# Reshaping a nanobody against a plasmid maintenance system killer protein

The surface this nanobody covers is formed by two helical stretches and the N-terminal segment of its target, a bacterial plasmid maintenance system killer protein. It mixes hydrophobic side chains with polar and charged ones.

Target sequence: MILSFKDKETESFYHSGKSKVFPQEIQKRALLKLDALSYATNTKDLKAPPSNHLEKLSGNLQGFYNILINAKYRIIFKFDTNAYEVSILDYH

Starting nanobody sequence: AVQLQASGGGFVQPGGSLRLSCAASGFTDSIVLMGWFRQAPGKEREFVSAIRLTGGFTYYADSVKGRFTISRDNSKNTVYLQMNSLRAEDTATYYCAADAYDRGSAYTYIFYWGQGTQVTVSS

Here is the predicted structure of the unmutated complex.
Amino acid sequence: MILSFKDKETESFYHSGKSKVFPQEIQKRALLKLDALSYATNTKDLKAPPSNHLEKLSGNLQGFYNILINAKYRIIFKFDTNAYEVSILDYH
Amino acid sequence: AVQLQASGGGFVQPGGSLRLSCAASGFTDSIVLMGWFRQAPGKEREFVSAIRLTGGFTYYADSVKGRFTISRDNSKNTVYLQMNSLRAEDTATYYCAADAYDRGSAYTYIFYWGQGTQVTVSS
């Protein structure tokens, strides 16, 4: 279950399935991964597929996990049975 | 609020088929996902299948891929789970769930749960 989003653009995208902010070419994959996050009950559920590259983050994002959408975009989130503070970010 | 009514459970022999239905009522335009979880006695509730209502994408647990098909009827806000090639390990209580936007909380989504319907696969 996703309890909250970190930003309005990610929440709006999850709600409608479409975005004017995120590149069109990532939207299908991004949505599939958000939906997988929604029905996940444990972070182990997110280790598959291996292309997710589930990792814990450090620094100013300490306490967050990420899963990759592609080479340029990722989903960050906190997790404690449910996901919260969910956001789509680009890599710098 | 969203209410969910599940039906279609029953007894069936191995290799048989059943069709589960889940009808949503209330604030159904707030629903983004509908799906099915199941729980066998002494086991944790597990994901079975889901359908995204805002695009029609479907999702399946590996254990049911190729045997179960999820679908929807948009005019009635009803989701179906066609279960084919049933096995003894599919015996469980099946719960319909909906992931819906909570209008009382910004950026908050809530799972709503229906009452379970029993599926028993036994020779």
């Amino acid at each position: 279950m996703i309890l909250s989003f970190k930003d309005k653009e990610t929440e709006s995208f999850y709600h409608s399935g479409k975005s004017k902010v995120f590149p069109q070419e990532i939207q299908k994959r991004a949505l599939l991964k958000l939906d997988a996050l929604s029905y996940a009950t444990n972070t182990k559920d997110l280790k598959a597929p291996p292309s997710n590259h589930l990792e814990k983050l450090s620094g100013n994002l300490q306490g967050f996990y990420n899963i990759l959408i592609n080479a340029k975009y990722r989903i960050i989130f906190k997790f404690d049975t449910n996901a919260y503070e969910v956001s789509i970010l680009d890599y710098h | 609020a969203v209410q969910l009514q599940a039906s279609g459970g029953g007894f069936v022999q191995p290799g048989g088929s059943l069709r589960l239905s889940c009808a949503a009522s209330g604030f159904t335009d707030s629903i983004v996902l509908m799906g099915w979880f199941r729980q066998a006695p002494g086991k944790e509730r597990e994901f079975v299948s889901a359908i995204r209502l805002t695009g029609g994408f479907t999702y399946y647990a590996d254990s049911v891929k190729g045997r179960f098909t999820i679908s929807r009827d948009n005019s009635k806000n009803t989701v179906y789970l066609q279960m084919n090639s049933l096995r003894a390990e599919d015996t469980a209580t099946y719960y319909c769930a909906a992931d819906a936007y909570d209008r009382g909380s910004a950026y908050t989504y809530i799972f709503y749960w229906g009452q379970g319907t029993q599926v028993t696969v036994s020779s």

Every structure here, and every gain, loss or lack of change, is computed rather than measured. Numbering runs sequentially along each chain, not by an antibody scheme. Each variant is built on the incumbent, the best design so far, and compared with it. All swaps are in the binder.

## The CDR loops and the target's helices

Problem: What does T108G, in CDR3, do?

Solution: Predicted binding is essentially unchanged, and the starting design remains the incumbent. Threonine only grazes the target's L3, as does glycine, so the side chain appears to contribute little.

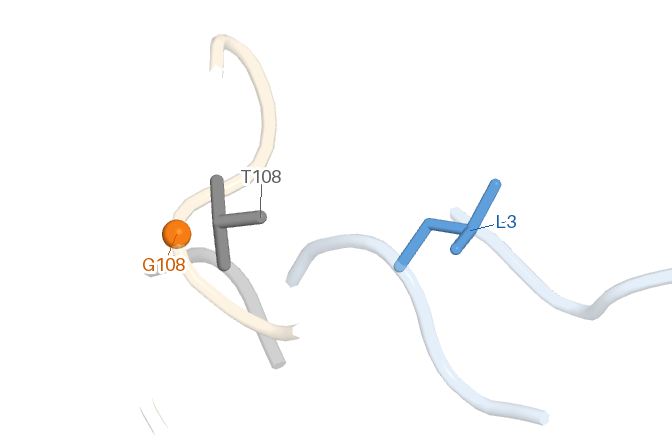
T108G beside the target's L3, with the old side chain in gray, the new residue in orange and the target in blue. Throughout, dashed lines are the polar contacts of just the one model drawn; only those that persist from model to model count as bonds in the text.

Problem: How does R52I, in CDR2, fare?

Solution: It is predicted to diminish binding greatly and is dropped. R52 forms a salt bridge with the target's D35, rests against L31 and hydrogen-bonds to the backbone of Y14. The variant has no reliable placement on the target, plausibly because isoleucine lacks arginine's reach, charge and hydrogen-bond donors.

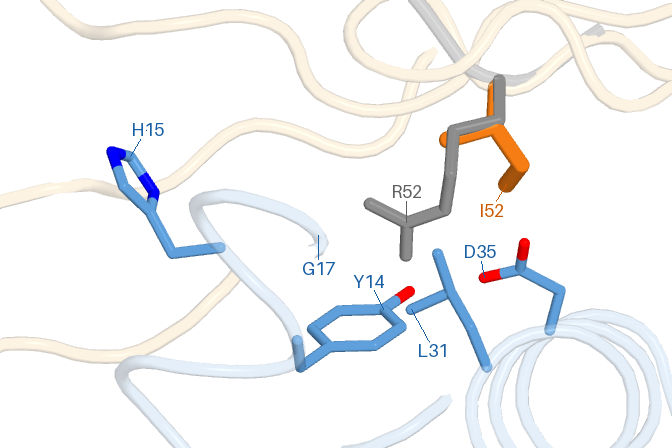
R52I laid onto the incumbent's pose, near the target's Y14, L31 and D35.

Problem: What follows from Y59L+Y107F+Y109M, spanning CDR2 and CDR3?

Solution: By the model, this variant is far less likely to bind, and it is discarded. In the incumbent, Y59 lies against the target's L32 and Y39 and hydrogen-bonds to D35. Binder Y107 touches target K8 and E11, while binder Y109 meets target F5 and Y14 and hydrogen-bonds to E11 and H15. Each swap removes a hydroxyl, and no dependable pose emerges, but the blame cannot be divided among them.

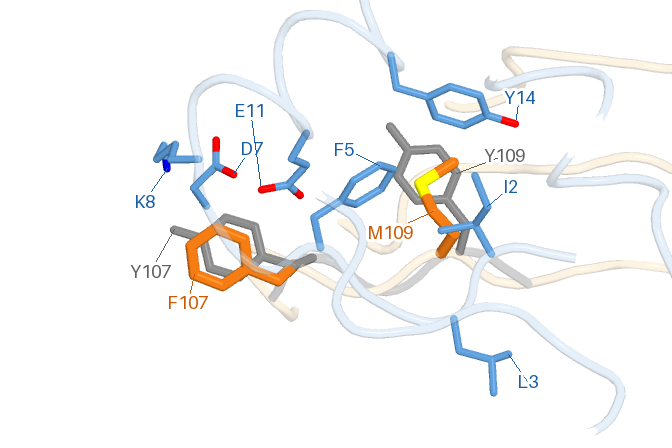
Y107F+Y109M near the target's F5, K8, E11 and Y14.

Problem: What about F57T+Y107F+F111Q, in the same loops?

Solution: Predicted binding is sharply reduced, and the incumbent stays. The variant gives up the ring at 57, which covers the target's K28, L31 and L32, and the ring at 111, which touches target M1. Lost hydrophobic packing may be why it cannot be placed confidently, although Y107F could also contribute.

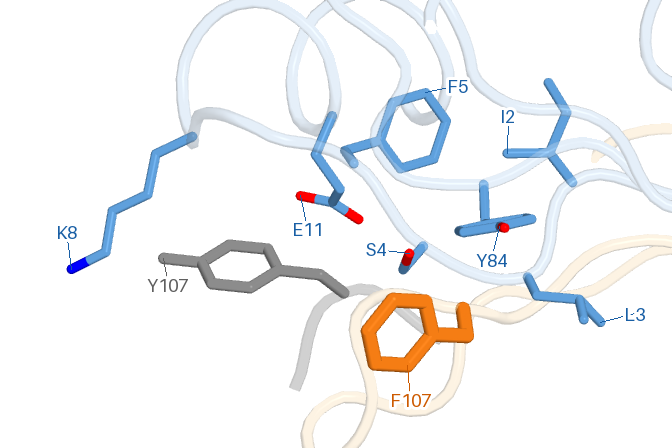
Y107F laid onto the incumbent's pose, near the target's F5, K8 and E11.

## CDR3 near the target's M1 and S38

Problem: How does D99N, in CDR3, compare with the incumbent?

Solution: It is predicted to boost binding and is carried forward. Asparagine keeps aspartate's hydrogen bonds to the target's Y14 and S38 and adds one to the backbone of I2. An amide can donate a hydrogen bond where a carboxylate cannot, which may explain the gain. Binder Y109 also picks up contact with target L3, and binder W113 with target M1.

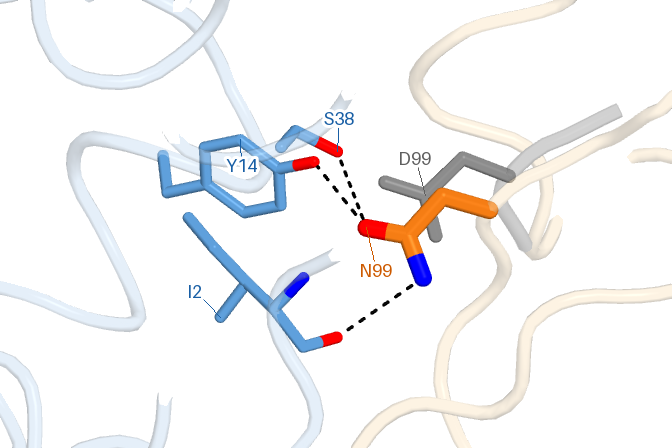
D99N with the target's I2, Y14 and S38.

Problem: What is the effect of F111R, further along CDR3?

Solution: Predicted binding is greatly reduced, so F111 stays. Arginine still touches the target's M1, reaches Y39 and hydrogen-bonds to the backbone of S38. Elsewhere, some contacts form, but binder R52 loses packing against target D35, binder Y59 leaves target Y39, and binder N99 loses its bond to target I2. The charged side chain may unsettle the wider interface despite its own new contacts.

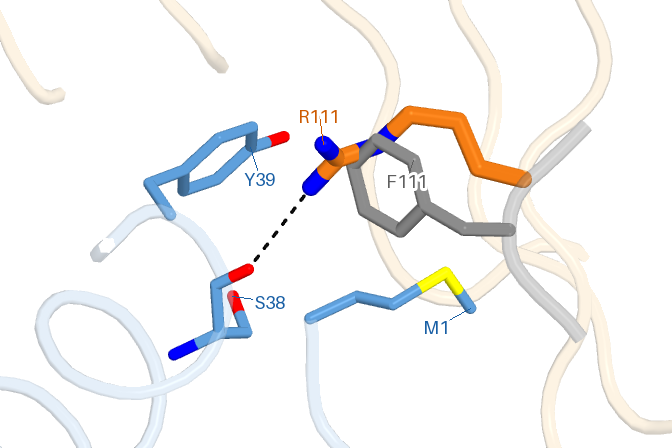
F111R with the target's M1, S38 and Y39.

Problem: What does F111W do at the same position?

Solution: Predicted binding is improved, and this variant becomes the incumbent. Tryptophan keeps the target's M1, extends over S38 and Y39, and hydrogen-bonds to the S38 backbone. Binder Y109 gains contacts with target H15, and binder I110 with target M1, although the losses include N99's bond to target I2. Since arginine makes the same S38 bond, the advantage probably involves tryptophan's broad, uncharged ring.

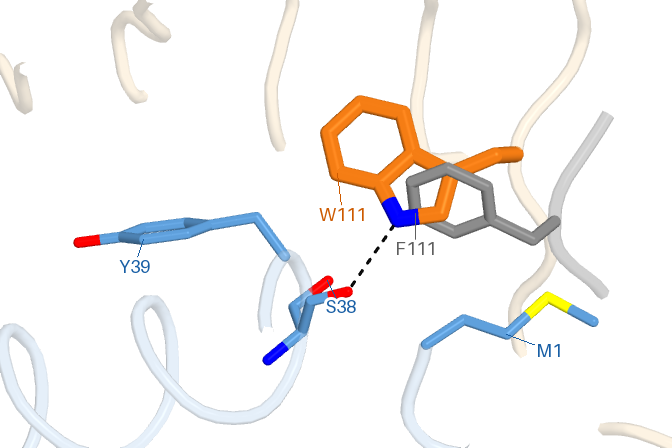
F111W with the target's M1, S38 and Y39.

## The edges and centre of the site

Problem: How does T54S+F57Y+T108G, across CDR2 and CDR3, fare?

Solution: By the model, it is more likely to bind, and all three swaps are kept. Where T54 simply touches the target's S16, serine hydrogen-bonds to its backbone. Y57 covers target K28, L31 and L32 as phenylalanine does, while G108 gives up threonine's contact with target E11 in the incumbent and only brushes I2 and L3. The new hydrogen bond may help, but no swap is isolated here, and T108G alone is neutral in the starting design.

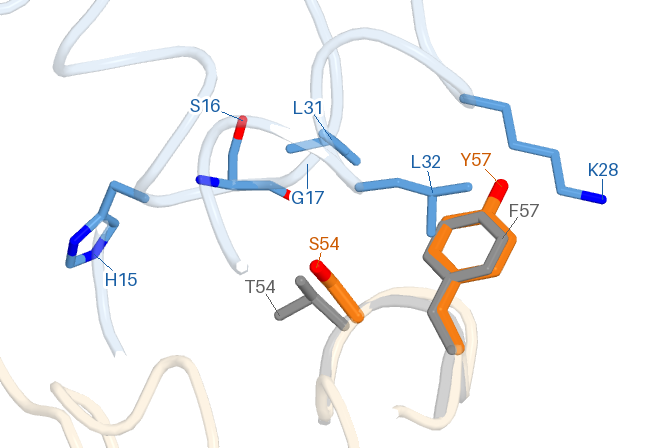
T54S+F57Y near the target's S16, K28, L31 and L32.

Problem: What happens with L33Y, in CDR1?

Solution: It is predicted to diminish binding severely and is dropped. L33 sits against the target's D35, which binder R52 and Y59 also engage. No trustworthy pose is found with tyrosine, suggesting that this crowded spot has too little room for it.

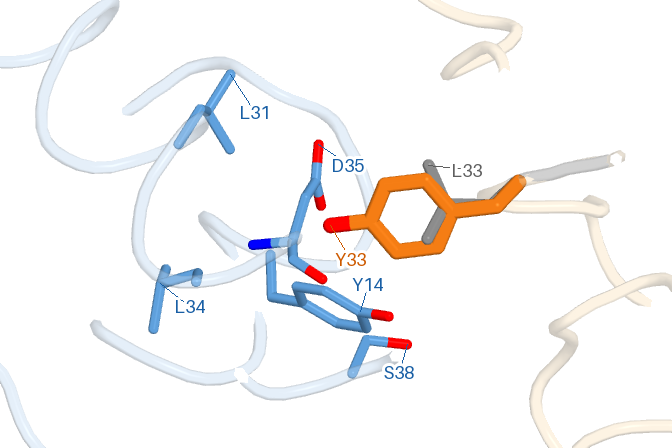
L33Y laid onto the incumbent's pose, near the target's Y14, L31, D35 and S38.

Problem: How does W111Y, in CDR3, compare?

Solution: Predicted binding is reduced, and W111 stays. Tyrosine retains the target's M1 and the S38 backbone bond but no longer reaches Y39. Some contacts form elsewhere, while binder S54 and N99 lose their respective bonds to target S16 and S38. The smaller ring seems to fill this patch less well.

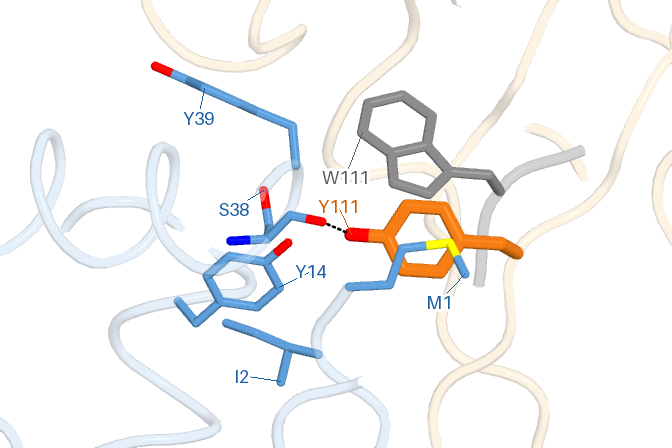
W111Y near the target's M1, S38 and Y39.

## CDR3 and its neighbouring loops

Problem: What does Y109K, in CDR3, do?

Solution: The variant is much less likely to bind, by the model, and is set aside. Y109 nestles among the target's F5, E11, Y14 and H15, hydrogen-bonds to E11 and H15, and pairs backbone to backbone with I2. Lysine holds no lasting contact. Even with the target's acidic E11 nearby, a flexible positive side chain appears unable to replace the ring and hydroxyl.

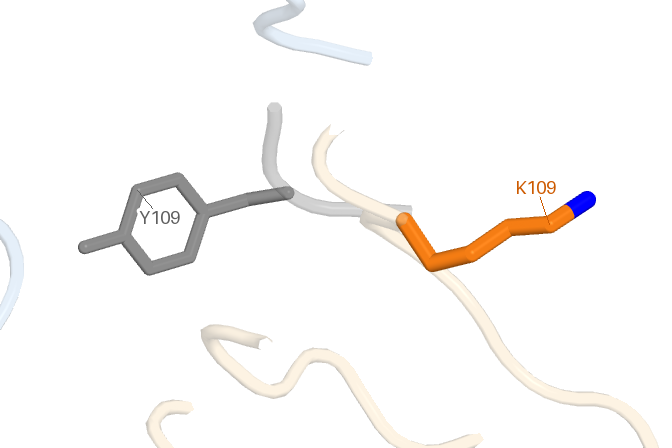
Y109K with the incumbent laid onto the new pose and no target residue close enough to draw.

Problem: What results from Y57F+I110T+W111N, in CDR2 and CDR3?

Solution: The combination is predicted to diminish binding, so the incumbent stands. F57 keeps tyrosine's contacts, but T110 loses isoleucine's hold on the target's M1. N111 still touches target M1 and hydrogen-bonds to N82, yet leaves S38 and Y39. Shrinking the hydrophobic surface at 110 and 111 is a plausible cause, though the swaps are not separated.

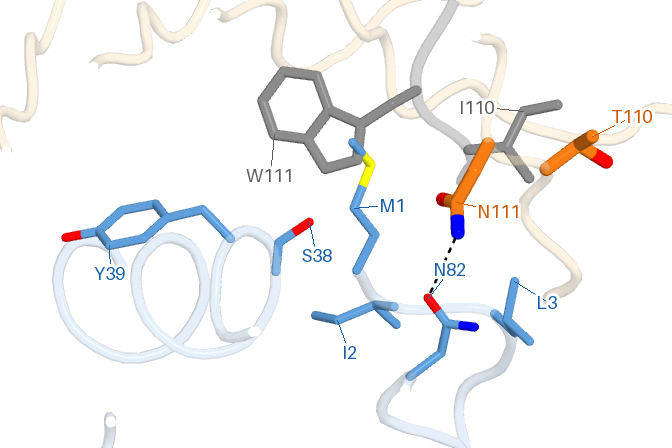
I110T+W111N near the target's M1, S38, Y39 and N82.

Problem: How does L33H+G108W+Y109R, in CDR1 and CDR3, fare?

Solution: Predicted binding is greatly reduced, and none of the swaps is kept. H33 adds a hydrogen bond to the target's D35 and contact with Y14, while W108 merely skims target L3. R109 retains only target Y14 from tyrosine's network. That loss echoes Y109K and may dominate, but the other swaps could share responsibility.

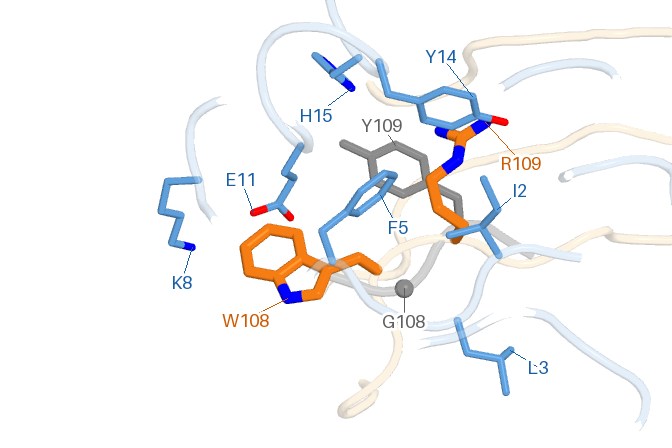
G108W+Y109R near the target's L3, F5, E11, Y14 and H15.

Problem: What is the effect of Y57D, in CDR2?

Solution: Predicted binding is about the same, and the incumbent keeps Y57. Aspartate loses the target's L31, still touches L32 and forms a salt bridge with K28. The charge pairing may offset the lost ring packing.

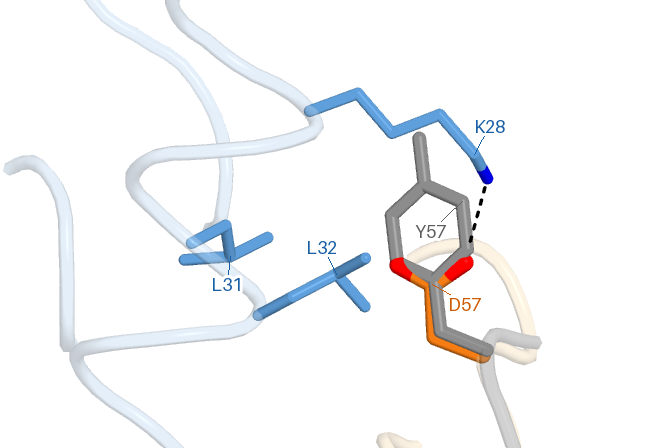
Y57D with the target's K28, L31 and L32.

Problem: What about Y109L, in CDR3?

Solution: It is predicted to diminish binding sharply and is discarded. Leucine preserves contact with the target's F5 and Y14 but loses the hydrogen bonds to E11, H15 and the I2 backbone. Binder I110 and W111 also slip off target M1 and Y39, respectively. Hydrophobic contact alone seems insufficient at 109.

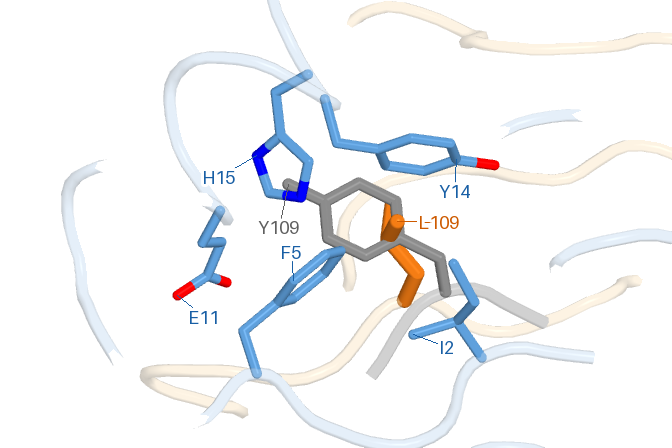
Y109L with the target's I2, F5, E11, Y14 and H15.

Problem: What follows from R52I+G108I+I110S, in CDR2 and CDR3?

Solution: By the model, the variant is far less likely to bind, and the incumbent stays. It removes the arginine paired with the target's D35 and the isoleucine against M1, and adds bulk where glycine scarcely meets the target. There is no reliable pose to interpret. R52I alone is very damaging in the starting design, so it may suffice here.

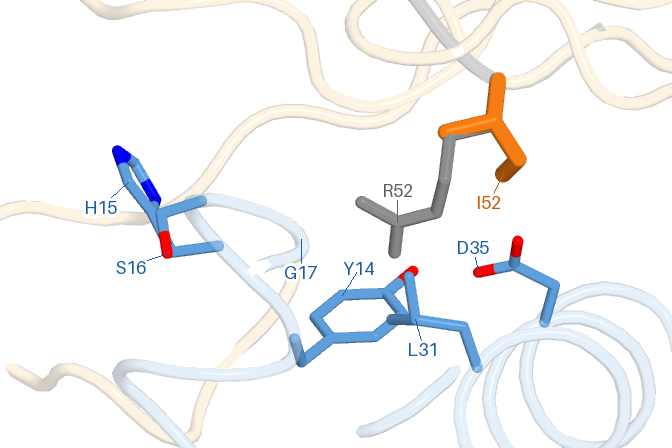
R52I laid onto the incumbent's pose, near the target's Y14, S16, L31 and D35.

## The whole interface

The best design is T54S+F57Y+D99N+T108G+F111W. Its predicted binding is greatly improved over the start, and its interface is modelled with confidence.

Final nanobody sequence: AVQLQASGGGFVQPGGSLRLSCAASGFTDSIVLMGWFRQAPGKEREFVSAIRLSGGYTYYADSVKGRFTISRDNSKNTVYLQMNSLRAEDTATYYCAANAYDRGSAYGYIWYWGQGTQVTVSS

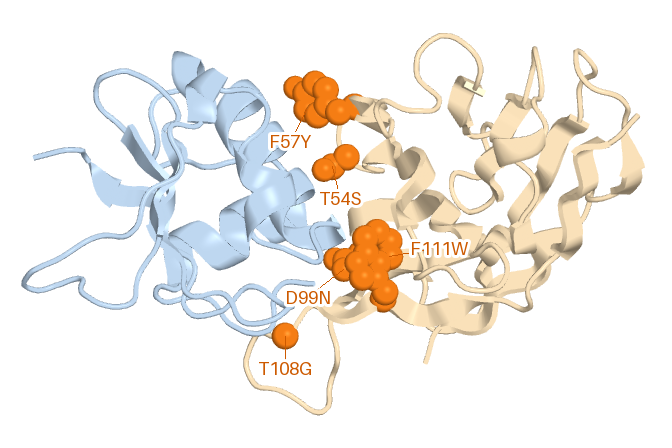
The final complex, with the target in pale blue, the binder in pale orange and side chains that differ from the start as orange spheres.

The predictions favor a binder that meets the target's D35 with arginine at 52, and its F5, E11, Y14 and H15 patch with tyrosine at 109. They prefer tryptophan at 111, spanning target M1, S38 and Y39, and a neutral amide over an acid at 99. Binder Y59 and I110 look worth keeping, as does S54, though each changes only alongside other swaps.

Position 57 accepts either an aromatic ring or an acid facing the target's K28, and 108 needs no side chain. The predictions argue against isoleucine at 52, a bulky tyrosine at 33, aliphatic or positive replacements at 109, and smaller or positively charged side chains at 111.